# Substitutions in a nanobody against a DUF7718 protein

A lone tryptophan sat among the strand residues of the site examined here, which also took in a helical surface of mixed charged and nonpolar side chains. The target was a DUF7718 domain-containing protein from unclassified Candidatus Micrarchaeota, and the binder was a nanobody (VHH). Every structure and binding outcome came from prediction, not measurement.

Target sequence: MEKKKGKIVVSDGAIIHWEKEFAGRPPKMVGFSVSLVASGLKGGPCVWRADTSHGFAHEHQEWNGLRIPLRGKDYNKLYENCLEKISENHRRYMELFKEKRQEK

Starting nanobody: EVQLVESGGGLVQPGRSLTLSCAASGFDLGKNRMGWYRQAPGKQRELVAAILFRRTTYADSVKGRFTISRDNAKNSIYLQMNSLRPEDTALYYCARSNTLDRLGKMDVWGQGTQVTVSS

Predicted complex (target, then binder):
């Protein structure tokens, strides 16, 4: 079991923290996590993430607490889809999280 | 070393087509927002087309005539330029954005390839 991790800058104030797990010979991706960190909001919270922690891919919407299954079995494609989703939606996700924080 | 190398420029007649290529080394082009920019003499460099994963964007002046594409196996992007006009004459650059969204700045540039559209 081999783990890799890193960061990707999405925009000024938004950073992805990712992790990937590989197993077997040749190595195959058997798990990942992708977290959208709102570095431009107080406390740098994670506002959205996707991971494979229960043997299937799912996303977490931190503004409403929902867990949504992601369809597909190809973890490389699912990981790339998550990056694309974040690149298109990160401002909306951060705004939803900010609004939820204000309700408290 | 991170590098971008453009090729495919040349002299063509108006109405003709040309394909530009940009090969990347030192990074995975398919995981980055990439773009084509152009600069005509005496003018500012302007965005022509950009690609991230399945999404593409185009300047209004080239929409419907130019197509950006990506080949991950060759770690390359392309610009298919159809129905070329004299006003498309410029030095064309390949560039990598420092962010995934479209508001980032370009942090890696190629040397450029000249496209001249003239009778």
């Amino acid at each position: 079991m081999e783990k890799k991790k890193g960061k990707i800058v999405v925009s000024d104030g938004a950073i992805i923290h990712w992790e990937k797990e590989f197993a077997g010979r040749p190595p195959k991706m058997v798990g990942f996590s992708v977290s959208l960190v709102a570095s431009g909001l107080k406390g740098g919270p994670c506002v959205w993430r996707a991971d494979t922690s229960h043997g299937f891919a799912h996303e977490h919407q931190e503004w409403n607490g929902l867990r949504i299954p992601l369809r597909g079995k190809d973890y490389n494609k699912l990981y790339e889809n998550c990056l694309e989703k974040i690149s298109e939606n990160h401002r909306r996700y951060m705004e939803l999280f900010k609004e939820k924080r204000q309700e408290k | 070393e991170v590098q971008l190398v453009e090729s495919g420029g040349g002299l063509v007649q108006p109405g003709r087509s040309l394909t530009l290529s940009c090969a990347a080394s030192g990074f995975d082009l398919g995981k980055n927002r990439m773009g084509w920019y152009r600069q005509a003499p005496g003018k500012q460099r302007e965005l022509v087309a950009a690609i991230l994963f399945r999404r593409t964007t185009y300047a209004d002046s080239v929409k419907g005539r130019f197509t950006i594409s990506r080949d991950n196996a060759k770690n390359s992007i392309y610009l298919q330029m159809n129905s070329l006009r004299p006003e498309d004459t410029a030095l064309y650059y390949c560039a990598r954005s420092n962010t995934l969204d479209r508001l980032g700045k370009m942090d890696v540039w190629g040397q450029g390839t000249q496209v001249t559209v003239s009778s």

Numbering is sequential along each chain and follows no antibody scheme. Each variant was made from, and compared with, the best design so far, called the parent.

## Thr99 to Val

In the binder's CDR3 loop, Thr99 became Val, trading a hydroxyl for a methyl group. The starting design had no reliable pose, so the threonine's contacts were unknown. The prediction placed this variant below the parent. Its pose was also uncertain, leaving the loss unexplained.

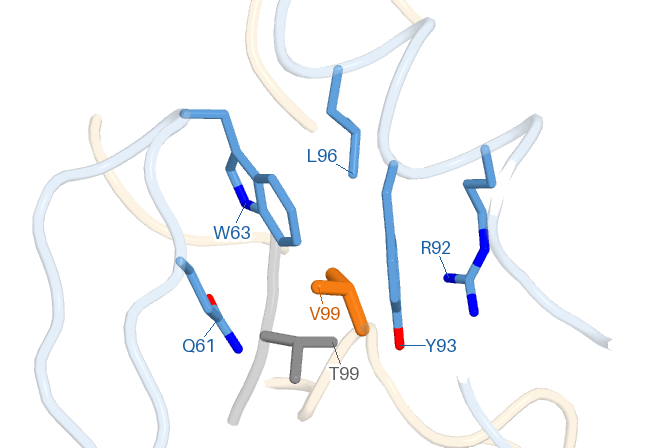
Thr99 to Val, with the old binder laid onto the new pose, shows the old side chain in gray, the new in orange, and target residues including Trp63 and Tyr93 in blue. Dashes in these pictures mark polar contacts in a single prediction; the text counts only contacts that most of the models share.

## Phe53 to Lys

Phe53 in CDR2, also without known contacts, became a flexible, positively charged Lys. The predicted strength of binding shrank. No dependable pose emerged to show why, and the starting design remained the parent.

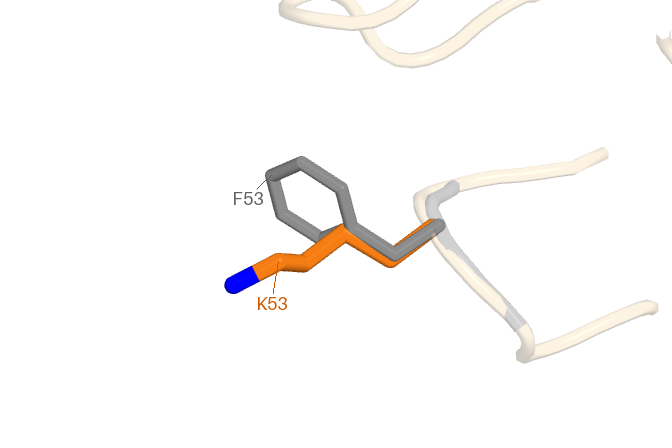
Phe53 to Lys, with the old binder laid onto the new pose and no target residue near enough to draw.

## Asn98 to Leu

Polar Asn98 in CDR3, whose partners were likewise unknown, became nonpolar Leu. Put simply, the binder was predicted to stick more tightly, and the substitution was kept. A pose now emerged, with Leu98 just grazing target Val9. So light a contact explained little, though leucine may have helped settle the loop.

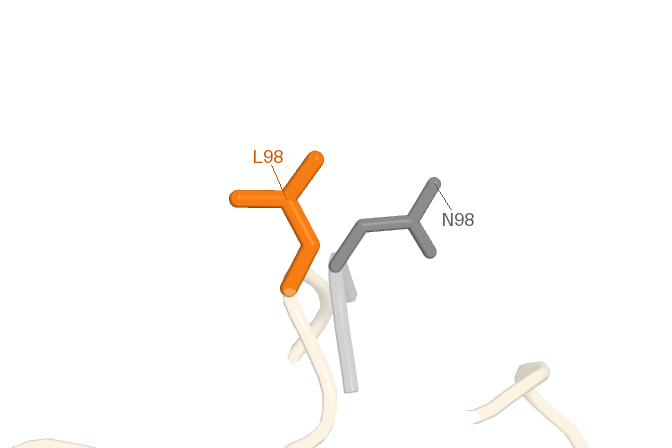
Asn98 to Leu, with no target residue close enough to appear.

## Asp101 to Trp

Asp101 in CDR3 became Trp. The aspartate had formed a salt bridge with target Arg91, rested against Ser11 and shared a backbone hydrogen bond with Val10. Relative to the parent, the computed outcome was a large loss. The binder could no longer be placed reliably, perhaps because a bulky neutral ring could not replace the charge pair.

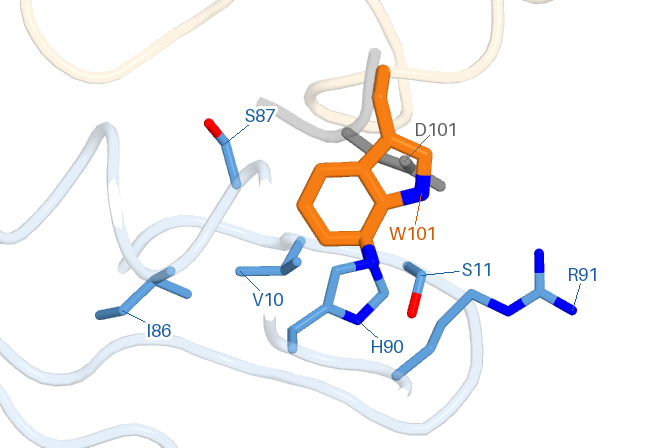
Asp101 to Trp, near target Val10, Ser11, His90 and Arg91.

## Asp101 to Tyr

The same Asp101, partner of target Arg91, became Tyr. The modelled association deteriorated sharply, and no trustworthy pose was found. A hydroxyl on an aromatic ring was apparently no substitute for a carboxylate, so aspartate stayed.

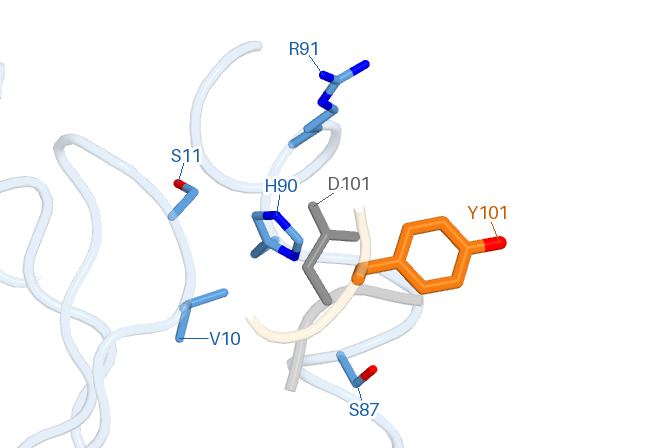
Asp101 to Tyr, near target Val10, Ser11, His90 and Arg91.

## Leu100 to Ile

Leu100 in CDR3 became its isomer, Ile. The leucine had nestled against target Ile8 and Leu83 while its backbone hydrogen-bonded to that of Val9. The predicted effect on binding was strongly unfavorable, and the pose became uncertain. Isoleucine branches closer to the backbone, which may have disturbed both the packing and the pairing with the target strand.

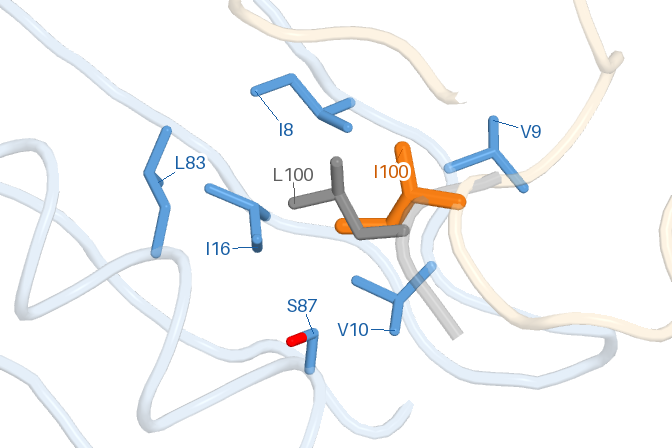
Leu100 to Ile, among target Ile8, Val9, Val10 and Leu83.

## Arg55 to Leu

Arg55 in CDR2, which lay against target Glu88 in a salt bridge, became Leu. This variant fell below the parent in predicted binding. Leu55 contacted target Val10 and Ser87 in a different pose. Because the binder had shifted, the loss could not be assigned simply to the missing salt bridge.

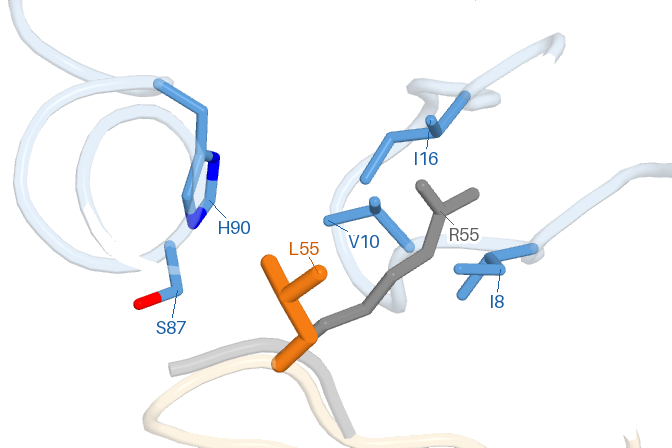
Arg55 to Leu, with the old binder laid onto the new pose, near target Val10 and Ser87.

## Arg55 to Lys and Leu100 to Lys

Lysine replaced both Arg55, the partner of target Glu88, and Leu100, which touched target Ile8 and Leu83. Computed binding weakened greatly, and no reliable pose remained. Putting a charge among nonpolar side chains at position 100 was a plausible cause, but this variant did not separate the two substitutions.

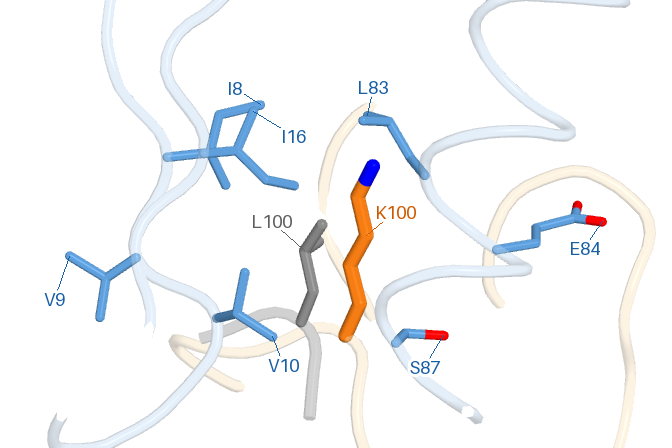
Leu100 to Lys, with the variant laid onto the earlier design's pose, near target Ile8, Val10 and Leu83.

## Leu52 to Ile

Leu52 in CDR2, which only brushed target Glu84 and Ser87, became Ile. The binder was expected to hold on far less tightly, and its placement became unclear. Such faint contacts did not explain so large a loss, although the leucine may have supported the binder's own loops.

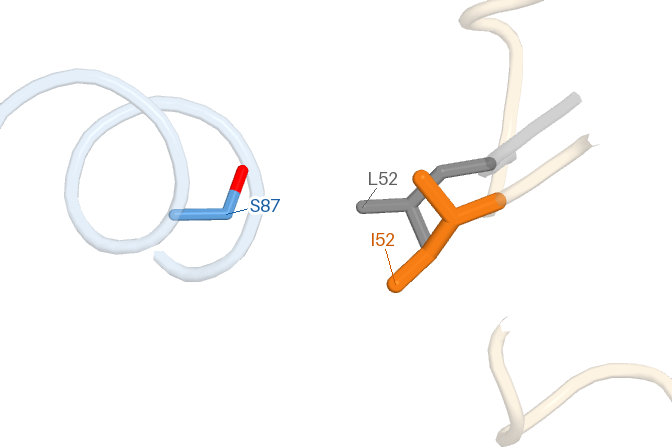
Leu52 to Ile, beside target Ser87.

## Lys31 to Gln

Lys31 in CDR1, which had no consistent contact with the target, became Gln. The predicted outcome was a gain, and Gln31 joined Leu98 in the parent.

The glutamine fitted against target Ile8, Tyr79 and Leu83 and hydrogen-bonded to Lys20 and Tyr79. A neutral amide probably suited this spot because it could accept a hydrogen bond from target Lys20, which would repel another lysine. Elsewhere, binder Asp101 gained packing against target Val10, while binder Arg54 lost a salt bridge with target Glu80 and hydrogen bonds to Asn81 and Glu84.

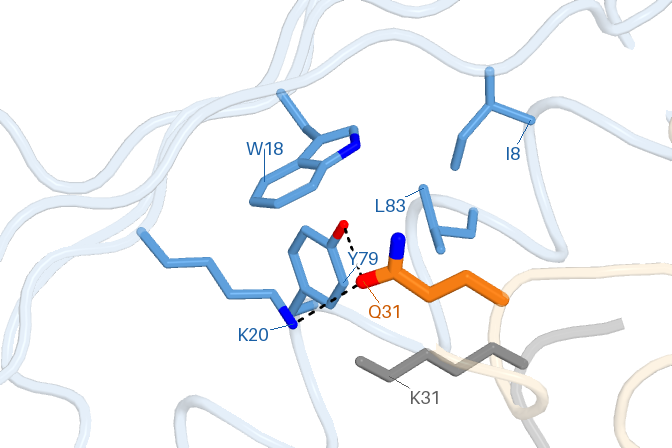
Lys31 to Gln, among target Ile8, Trp18, Lys20, Tyr79 and Leu83.

## Gln31 to Phe

Gln31, with its packing and its hydrogen bonds to target Lys20 and Tyr79, became Phe. The modelled association worsened greatly, and no convincing pose was found. The ring could make neither hydrogen bond and may also have been too large.

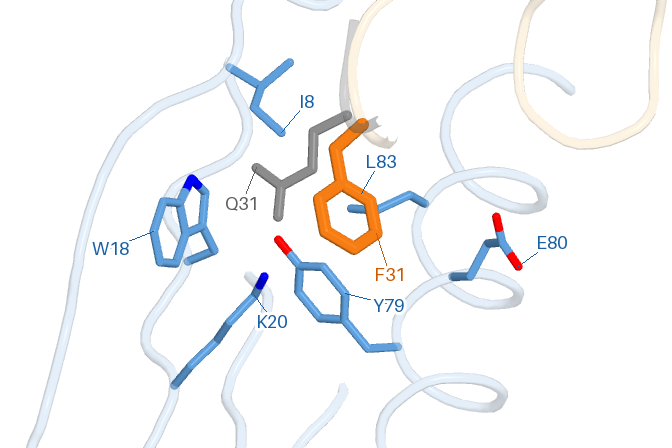
Gln31 to Phe, near target Trp18, Lys20, Tyr79 and Glu80.

## Gln31 to Trp

Gln31, seated against target Ile8, Tyr79 and Leu83, became Trp. The computed effect was highly unfavorable, with the pose again unresolved. Tryptophan can donate a hydrogen bond, but its bulk and its lack of an amide oxygen probably suited the space beside target Lys20 poorly.

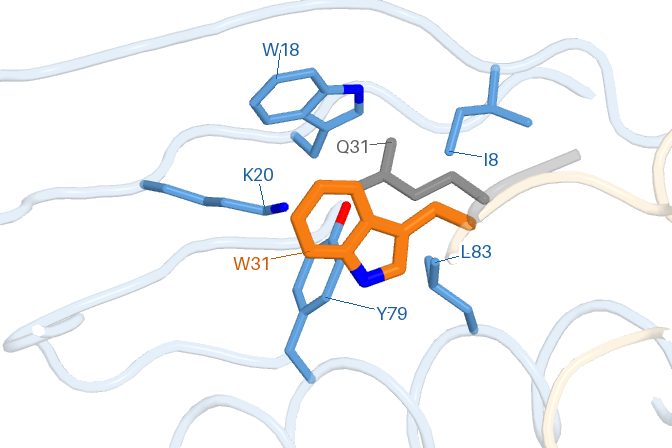
Gln31 to Trp, near target Ile8, Trp18, Lys20 and Tyr79.

## Phe53 to Arg

Phe53, which in this parent lay across target Glu80, Leu83 and Glu84, became Arg. The prediction put the variant far below the parent, without a dependable pose. Despite the nearby glutamates, both lysine and arginine had now fared worse here, suggesting that the ring's packing against the helix mattered more than complementary charge.

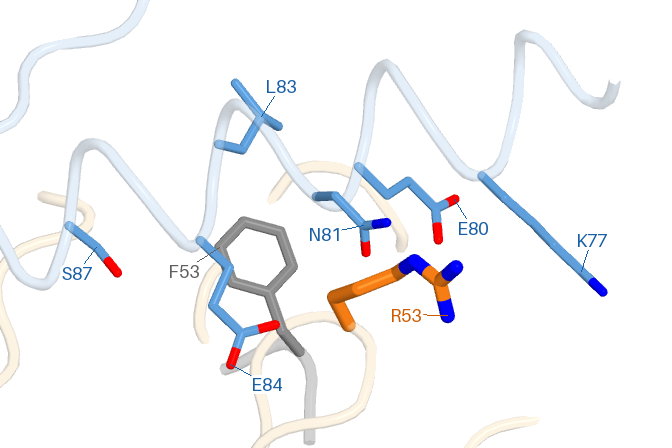
Phe53 to Arg, beside target Glu80, Leu83 and Glu84.

## Asp101 to Glu

Asp101 became Glu, one methylene longer. The aspartate had contacted target Val10 and Ser11 and paired with Arg91. Predicted binding strength persisted at about the same level, and the parent kept Asp101.

Glu101 preserved the salt bridge and the backbone hydrogen bond to target Val10. It gave up packing against Val10 but touched and hydrogen-bonded to target His90. The position seemed to tolerate either length of acid.

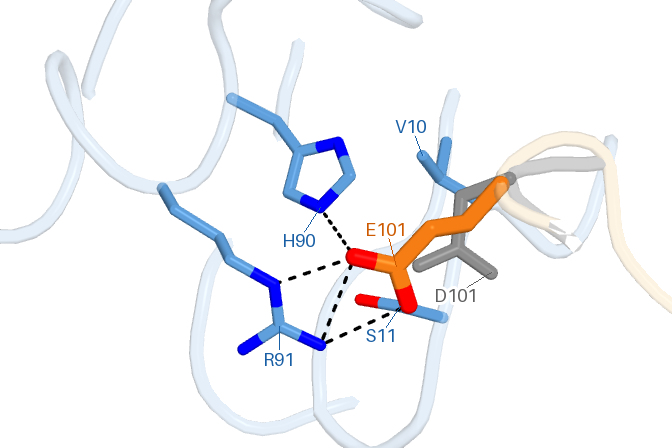
Asp101 to Glu, near target Val10, Ser11, His90 and Arg91.

## Asp28 to Glu and Arg55 to Lys

Asp28 in CDR1, which scarcely reached target Lys20, became Glu, while Arg55, salt-bridged to target Glu88, became Lys. Together they made the binder stick more tightly in the prediction, and both were carried forward.

Glu28 formed a salt bridge with target Lys20, whereas Lys55 had no lasting target contact. The longer acid's reach may have outweighed the lost bridge to Glu88, but neither substitution was tested alone.

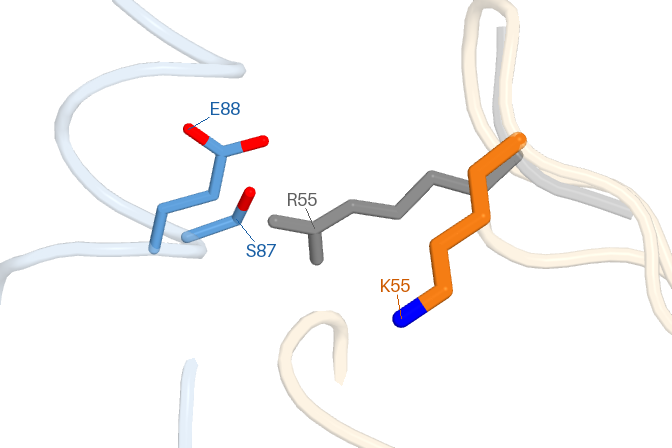
Arg55 to Lys, beside target Ser87 and Glu88.

## Gly30 to Thr and Asp101 to Asn

Gly30 in CDR1 became Thr, and Asp101 became Asn. The glycine had skimmed target Glu80, while the aspartate had contacted target Val10, Ser11 and His90 and paired with Arg91. The computed result was a heavy loss against the parent.

Thr30 found no steady partner. Asn101 kept the backbone bond to target Val10, touched Ser87 and hydrogen-bonded to its backbone, but the salt bridge was gone. Nearby, binder Thr99 gained contact with target Val9, and binder Leu100 lost contact with target Ser87. Losing the acid fitted the earlier results at position 101, although replacing a flexible glycine could also have contributed.

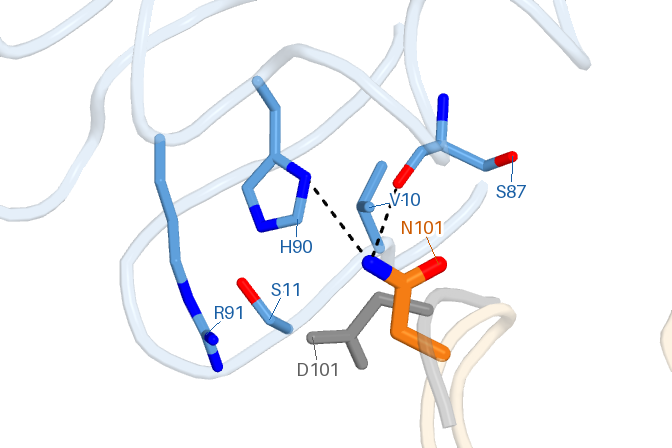
Asp101 to Asn, near target Val10, Ser87 and Arg91.

## Gln31 to Pro

Gln31, hydrogen-bonded to target Lys20 and Tyr79, became Pro. The predicted association deteriorated steeply. Pro31 still touched target Ile8 and Leu83 but made neither hydrogen bond, and binder Phe53 and Arg70 lost their contacts with target Glu80. The missing amide probably mattered, and proline's rigid backbone may have added to the cost.

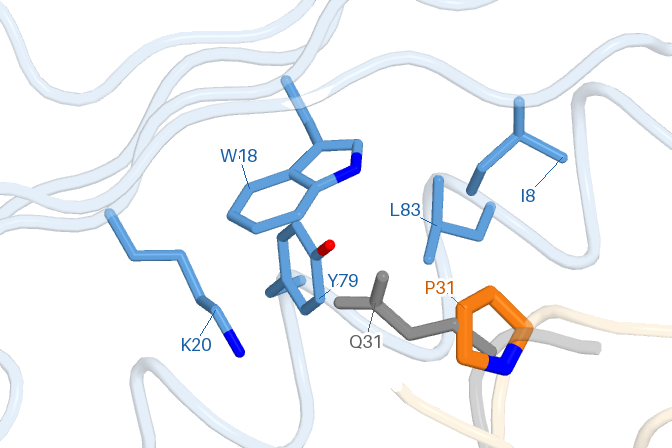
Gln31 to Pro, among target Ile8, Lys20, Tyr79 and Leu83.

## Gln31 to Leu

Gln31, which combined packing against target Ile8, Tyr79 and Leu83 with polar bonds, became the similarly sized Leu. The modelled effect was strongly unfavorable, and no reliable pose remained. This suggested that the aromatic variants had suffered from more than bulk, and that the amide's hydrogen bonds were important.

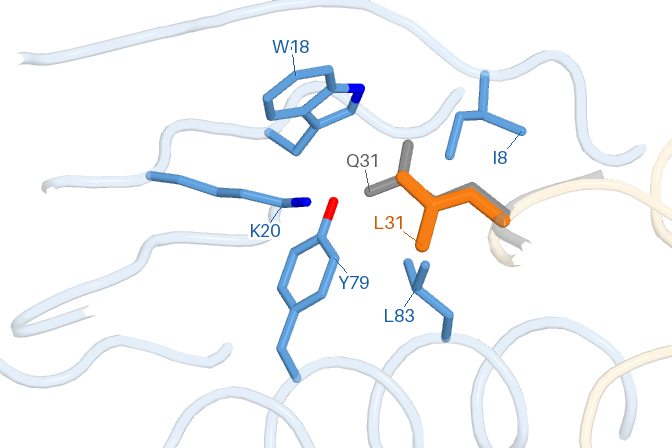
Gln31 to Leu, among target Ile8, Lys20, Tyr79 and Leu83.

## The resulting design

The best design carried Asp28 to Glu, Lys31 to Gln, Arg55 to Lys and Asn98 to Leu. Its predicted binding was far better than that of the starting nanobody, and its interface was modelled with moderate confidence.

Final sequence: EVQLVESGGGLVQPGRSLTLSCAASGFELGQNRMGWYRQAPGKQRELVAAILFRKTTYADSVKGRFTISRDNAKNSIYLQMNSLRPEDTALYYCARSLTLDRLGKMDVWGQGTQVTVSS

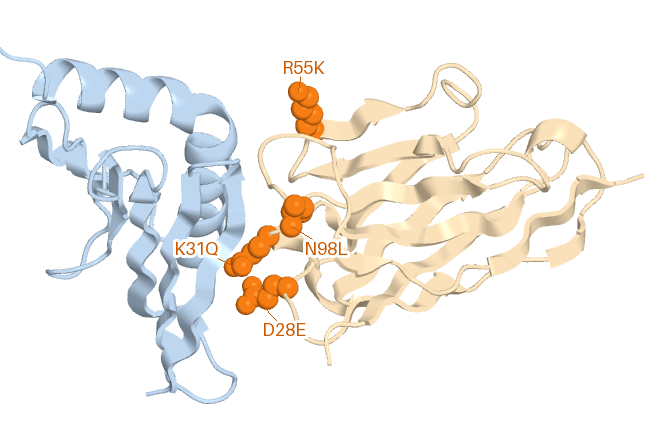
The whole final complex, with the target pale blue, the binder pale orange and the side chains that differ from the start as orange spheres.

## What this target wanted from a binder

The predictions favored a CDR3 whose backbone paired with the target strand at Val9 and Val10. That loop did best with leucine at 100, against target Ile8, Val10 and Ser87, and an acid at 101, either Asp or Glu, facing target Arg91. Leucine was also preferred at binder positions 98 and 52, despite little direct contact.

In CDR1, they favored glutamine at 31, which packed against the target while hydrogen-bonding to its Lys20 and Tyr79. Binder Glu28 also reached that lysine, though its benefit was seen only together with Lys55. Along the target helix, binder Phe53 supplied aromatic packing, while binder Arg54 and framework Arg70 formed salt bridges with target Glu84 and Glu80, respectively. Neither arginine was varied.

The predictions disfavored nonpolar or aromatic residues at 31, positive charge at 53, aromatic rings at 101, and even the modest change from leucine to isoleucine at 52 or 100.